Q: The target is a fluoroacetyl-CoA-specific thioesterase-like domain-containing protein from Bacteroidota.

Target sequence: MDSIITKGLKGEQQETVSEHSTARRYGSGNVDVYATPAMIALMETTALKSIAMYLPEGMTSVGTEVNIKHLRASAVGHHLRCESRVIEVQGRKIVFDVSVWDDELLVGHGTHTRVVVDSQKFMSQF

Starting minibinder: QNPEAVAFAEEEKEKYSAFIRGNLQQNGHSEDEAEEALQEAANRLIEQGSIDSSDAYDIYFDVVDEWRKEHEEAEAAAAQQ

In silico complex, binder last:
Amino acid sequence: MDSIITKGLKGEQQETVSEHSTARRYGSGNVDVYATPAMIALMETTALKSIAMYLPEGMTSVGTEVNIKHLRASAVGHHLRCESRVIEVQGRKIVFDVSVWDDELLVGHGTHTRVVVDSQKFMSQF
Amino acid sequence: QNPEAVAFAEEEKEKYSAFIRGNLQQNGHSEDEAEEALQEAANRLIEQGSIDSSDAYDIYFDVVDEWRKEHEEAEAAAAQQ
């Protein structure tokens, strides 16, 4: 029973801010600091990976909501750590608590919602 | 009974087992109730005669939603006593 998706299931991922992950490169600002969209992508991929191995074969999750604050600018070369934690499981819906840290400094945090889908069924609707 | 549908339902039940058990048990259902829900979903799939994984997805999550709603209603009724 240890291999099931439950409240408290954690994910972790690290990312070093590069010139490719800045607001300037993303087009979201004219400064060479870590872009808010890049932080959101880190949060999403951390949550995605944290549950992937526990999903039934042929299933994945897709993001449906991101509700976060980006609280601290991070220069190129900073080493960031993203943490995710499952806080709700209701049918196909899974809600995560997500946080990004620069050492002990909180860079951003919030919630992220994913929905479990059958990959083939999901793609057939297009 | 369509033997292809029975075999498919058994495969799908195994495929969904860990996820559905976790879903139901952390939301107030016993292990025995989770097994009952899994068997109900398998039976619905057999009755449809389907071998389509899209139908299995719909049925398994319909059953989970029904069991979760019934539990919530039972808790609400108990809290009013």

A: All structures and substitution effects here are inferred from a structure prediction model and its scoring of the interface, not measured.

Q: What does Q26→E do in the binder's helix 1?

A: Predicted binding is weaker. Q26 hydrogen-bonds to the backbone of target I5 and K7 and rests against T6 and V89. With glutamate, the binder has no reliable placement. The shape is similar, so the added charge or missing amide donor may be responsible.

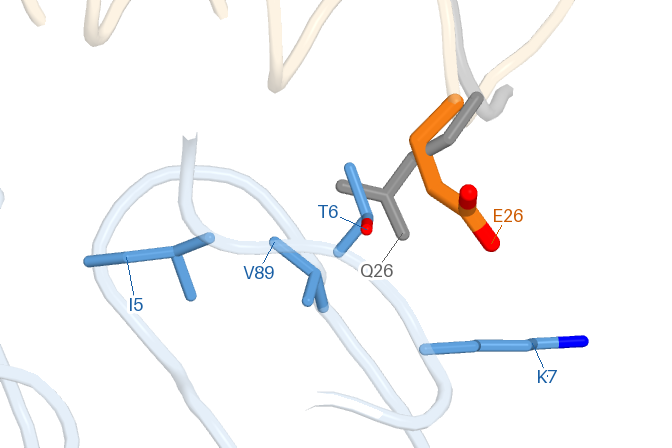
Q26→E beside target I5, T6, K7 and V89, with the old side chain gray, the new one orange and target residues blue. Each close-up shows one of several predicted models, with close polar atoms joined by dashes; the text goes by what most predictions agree on, which may be fewer bonds.

Q: And S54→W, in helix 3?

A: It is predicted to impair binding. The serine touches and hydrogen-bonds to target K121. Tryptophan removes that hydroxyl and may be too bulky here; how this candidate docks is uncertain.

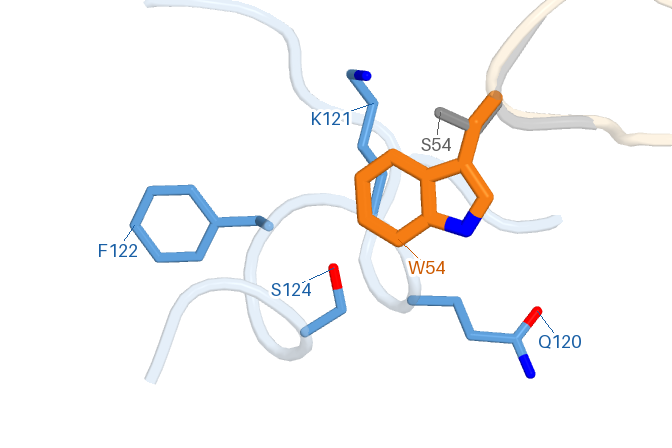
S54→W overlaid on the baseline pose, near target Q120, K121, F122 and S124.

Q: How does Y57→I fare on the same helix?

A: The modelled interaction gets weaker. Y57 lies against target M59, R92, V117, D118 and K121 and hydrogen-bonds to the V116 backbone. Isoleucine cannot make that bond and probably covers less of the patch, though no dependable complex emerges to check.

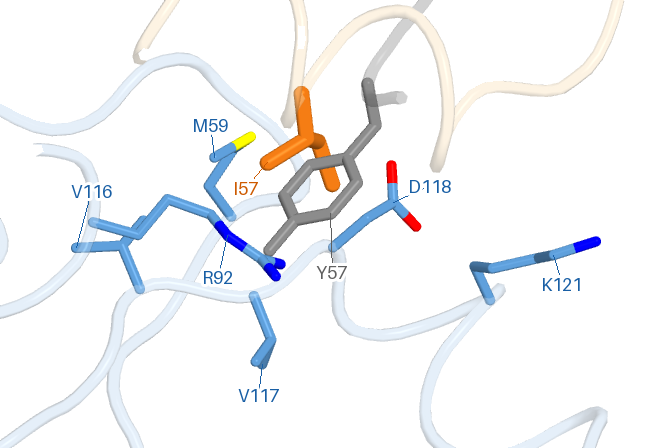
Y57→I among target M59, R92, V116, V117, D118 and K121.

Q: What about K15→V, in helix 1?

A: This candidate is inferior by the score. K15 leans on target P56 and hydrogen-bonds to the backbone of E57. Valine leaves the docking unresolved, plausibly because it has neither lysine's reach nor its amino group.

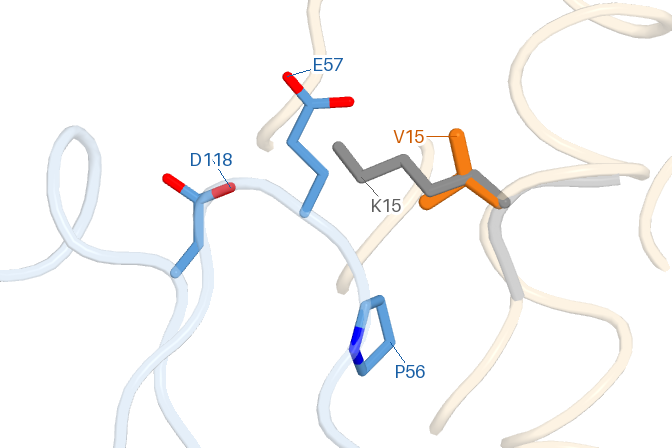
K15→V on the baseline pose, with target P56, E57 and D118.

Q: What happens with Y57→E?

A: Predicted binding is weaker, with no trustworthy pose. Glutamate might seem suited to target R92 and K121, but charge apparently cannot replace the tyrosine's broad packing and backbone hydrogen bond.

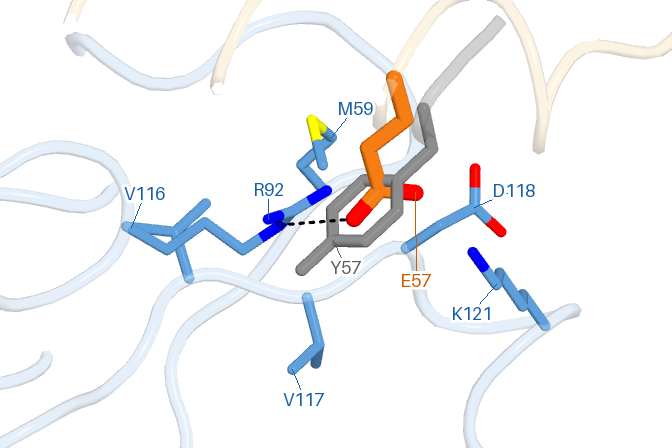
Y57→E with target M59, R92, V116 and K121.

Q: And Y57→W?

A: It too is predicted to impair binding, and the binder's placement is unclear. An aromatic ring alone seems insufficient: tyrosine's particular size and its hydrogen bond to target V116 may both matter.

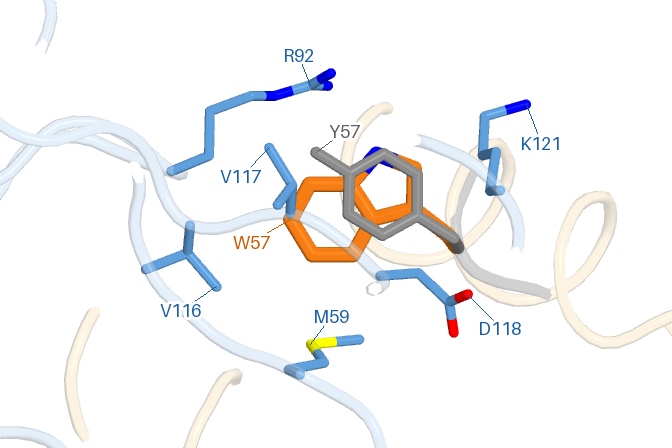
Y57→W superimposed on the baseline pose, near target M59, R92, V116 and K121.

Q: How does N27→S turn out, in helix 1?

A: The modelled interaction weakens. N27 hydrogen-bonds to the backbone of V89, on a target strand. Serine is polar too but may fall short of it, although the candidate's pose is too uncertain to tell.

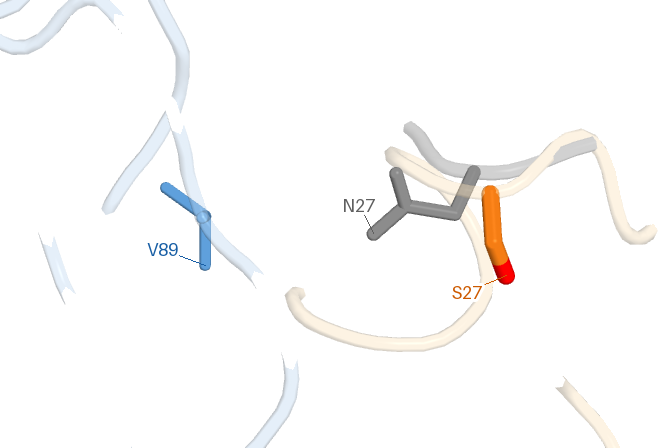
N27→S on the baseline pose, beside target V89.

Q: What comes of Q26→M?

A: It is inferior by the score and yields no convincing complex. Methionine could in principle pack against target T6 and V89, but cannot reproduce glutamine's hydrogen bonds, suggesting that this site needs more than packing.

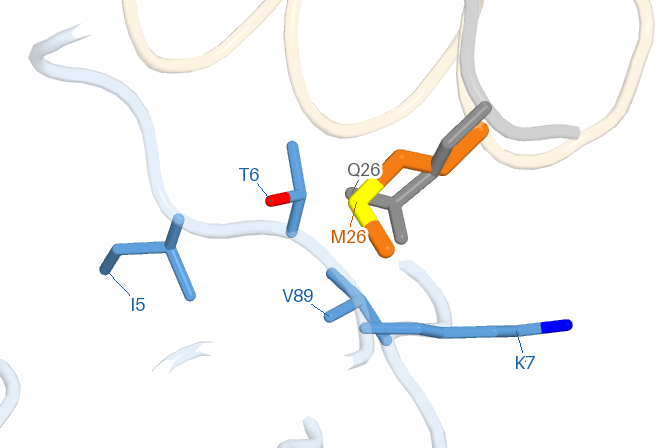
Q26→M overlaid on the baseline pose, with target I5, T6, K7 and V89.

Q: What about F19→I, also in helix 1?

A: Predicted binding is about the same, so the starting design remains the baseline. F19 covers a hydrophobic patch of target I5, L55, P56 and V116, while isoleucine meets only L55 and P56. The binder also docks differently, so the tie does not show that these side chains are interchangeable.

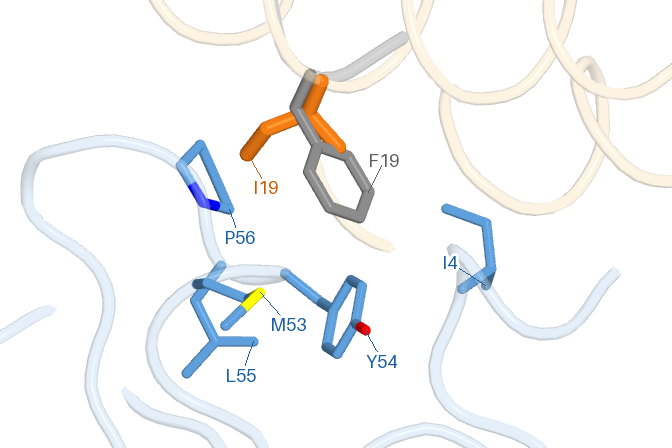
F19→I with the old binder laid onto the new pose, near target I4, M53, Y54, L55 and P56.

Q: And H29→L, in a binder loop?

A: Predicted binding is far stronger, and this candidate becomes the baseline. Neither histidine nor leucine keeps in steady touch with the target, so contacts do not explain the gain. Leucine might stabilize the binder just beyond Q26 and N27, but that is conjecture.

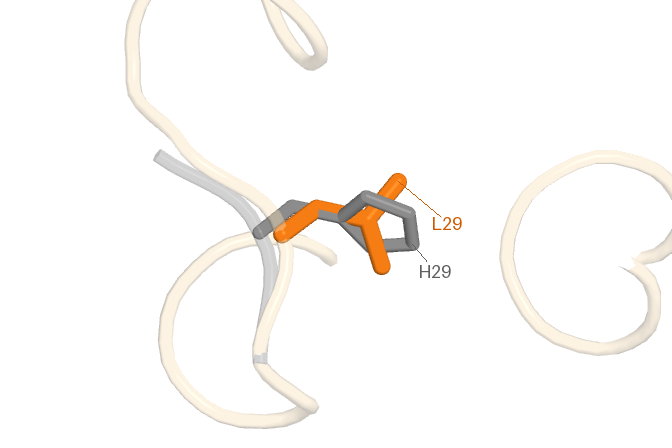
H29→L, with no target residue near enough to draw.

Q: With L29 carried forward, what does F61→D do in helix 3?

A: The modelled interaction gets much weaker. F61 sits against target M59, G91 and R92. Aspartate offers a small charged group in place of that broad nonpolar face, which may be why the binder finds no clear position.

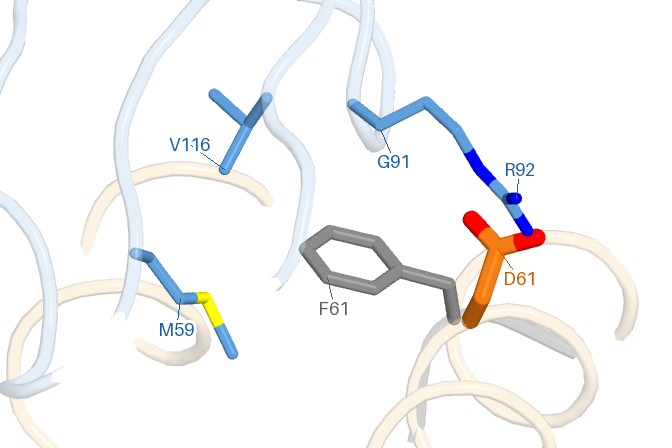
F61→D on the baseline pose, among target M59, G91, R92 and V116.

Q: How does Q26→K compare?

A: By the score it is far inferior, and its docking is doubtful. Lysine can donate hydrogen bonds, but its length and charge probably fit poorly where glutamine meets the backbone of target I5 and K7.

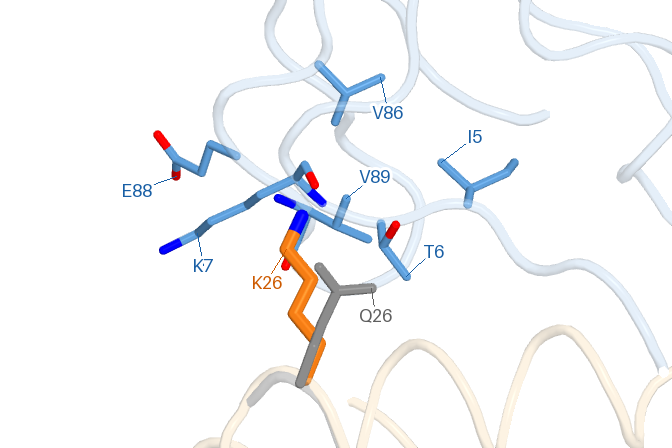
Q26→K superimposed on the baseline pose, near target I5, T6, K7, E88 and V89.

Q: What is the effect of D58→N, in helix 3?

A: It is predicted to impair binding greatly. D58 forms a salt bridge with target K121, whereas asparagine only grazes that lysine, and binder S54 loses its hydrogen bond to it as well. Since the size hardly changes, the negative charge likely holds this cluster together.

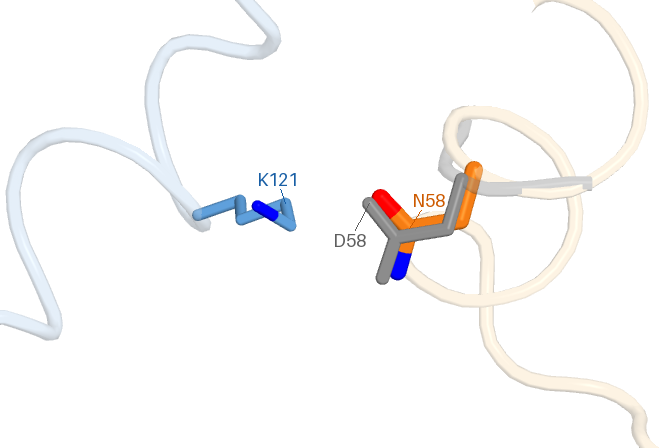
D58→N beside target K121.

Q: And F61→E?

A: Predicted binding is much weaker, without a reliable arrangement of the partners. Glutamate is longer than aspartate, yet any attraction to target R92 apparently fails to make up for the ring's packing.

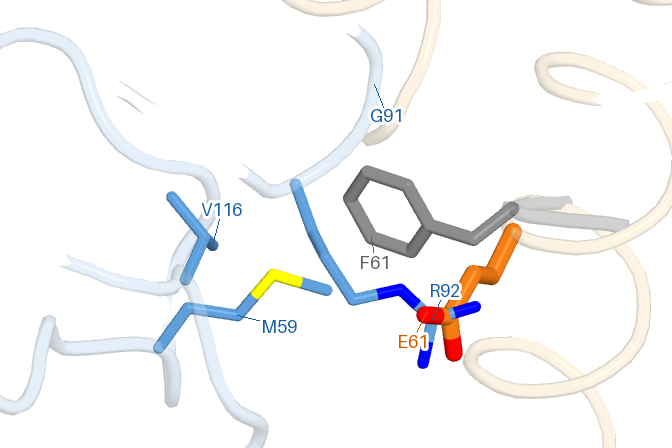
F61→E overlaid on the baseline pose, with target M59, G91, R92 and V116.

Q: What happens with D58→I?

A: The modelled interaction weakens sharply, and the pose is unresolved. Isoleucine cannot form the salt bridge to target K121, which, like the asparagine result, points to a need for the charge.

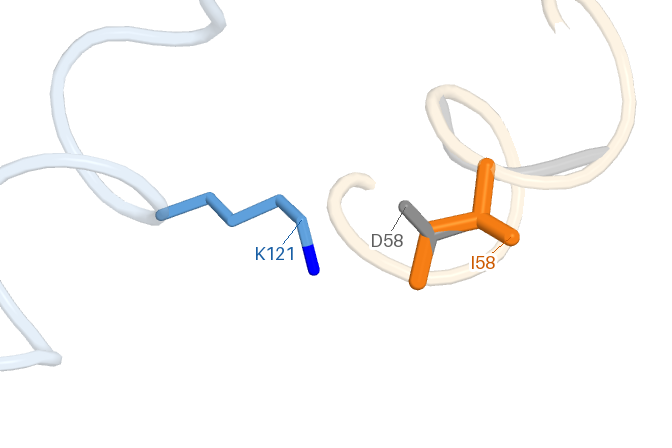
D58→I on the baseline pose, next to target K121.

Q: How does N27→M fare?

A: This candidate is far inferior by the score and cannot be placed with confidence. Methionine lacks the amide that bonds to the target's V89 backbone. Taken with serine, it suggests that both polarity and length matter here.

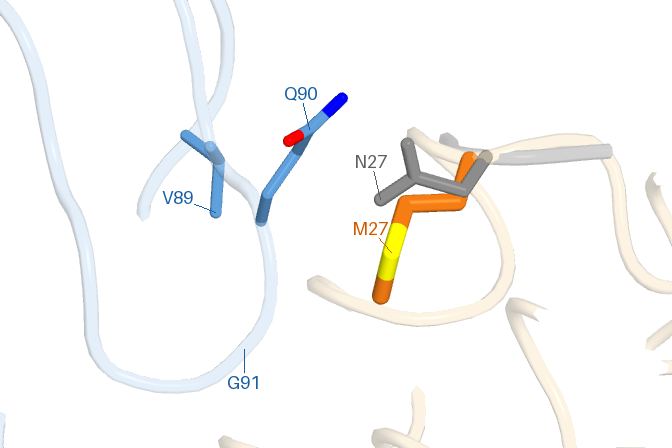
N27→M laid onto the baseline pose, near target V89, Q90 and G91.

Q: What about Q26→T?

A: It is predicted to improve binding greatly, and joins L29 in the baseline. Threonine keeps the packing against target T6 and V89 and the hydrogen bond to the K7 backbone. The bond to target I5 goes, as does binder F61's contact with target M59, so contacts alone do not explain the gain. Perhaps a compact, neutral side chain that still hydrogen-bonds is easier to hold in place.

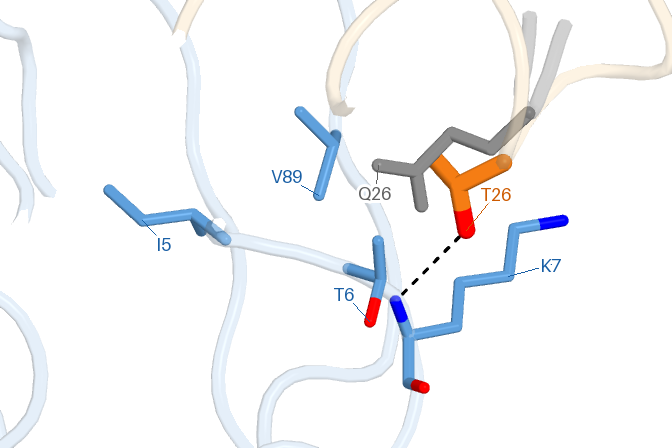
Q26→T with target I5, T6, K7 and V89.

Q: And F61→V?

A: Predicted binding is far weaker, so F61 stays. In this baseline the ring rests against target G91 and R92; with valine, the docking is uncertain. Valine is nonpolar but small, suggesting that the site also needs the ring's reach or flat shape.

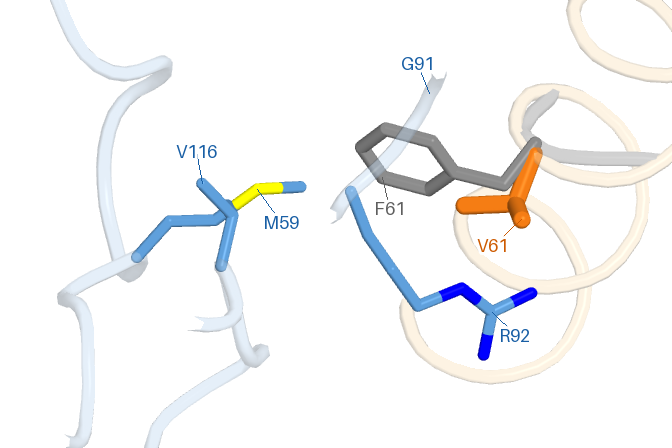
F61→V on the baseline pose, near target M59, G91, R92 and V116.

Q: Which design comes out best overall?

A: The one carrying H29→L + Q26→T. Its predicted binding is far stronger than the starting design's, and its interface is modelled with confidence.

Final sequence: QNPEAVAFAEEEKEKYSAFIRGNLQTNGLSEDEAEEALQEAANRLIEQGSIDSSDAYDIYFDVVDEWRKEHEEAEAAAAQQ

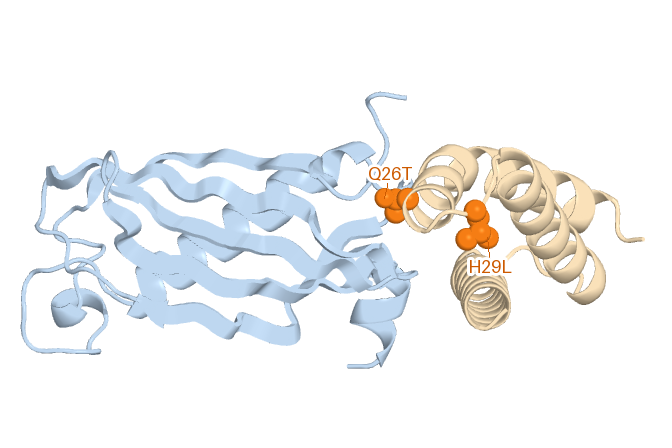
The whole final complex, with the target pale blue, the binder pale orange and the side chains from H29→L + Q26→T as orange spheres.

Q: What does this target want from a binder?

A: On helix 1, the predictions favor side chains that hydrogen-bond to the target's backbone: binder K15 to target E57, N23 to G91, T26 to K7 and N27 to V89. Position 26 does best with small, neutral, polar threonine. Alongside these, binder Y16 and F19 cover the hydrophobic surface around target P56. Isoleucine is tolerated at 19 in a different pose, while Y16 and N23 are untested.

On helix 3, they favor tyrosine at 57 for packing and a bond to the target's V116 backbone, phenylalanine at 61 against target G91 and R92, and a small polar S54 with an acidic D58 to hold target K121. Binder R68, also untested, touches target Q90. In the binder's loop, leucine is preferred to histidine at 29 despite making no lasting target contact.

The predictions argue against charge or methionine at binder position 26, serine or methionine at 27, valine at 15 and tryptophan at 54. They also disfavor removing the charge at 58, or trading the rings at 57 and 61 for acidic or branched aliphatic side chains; at 57, even tryptophan falls short.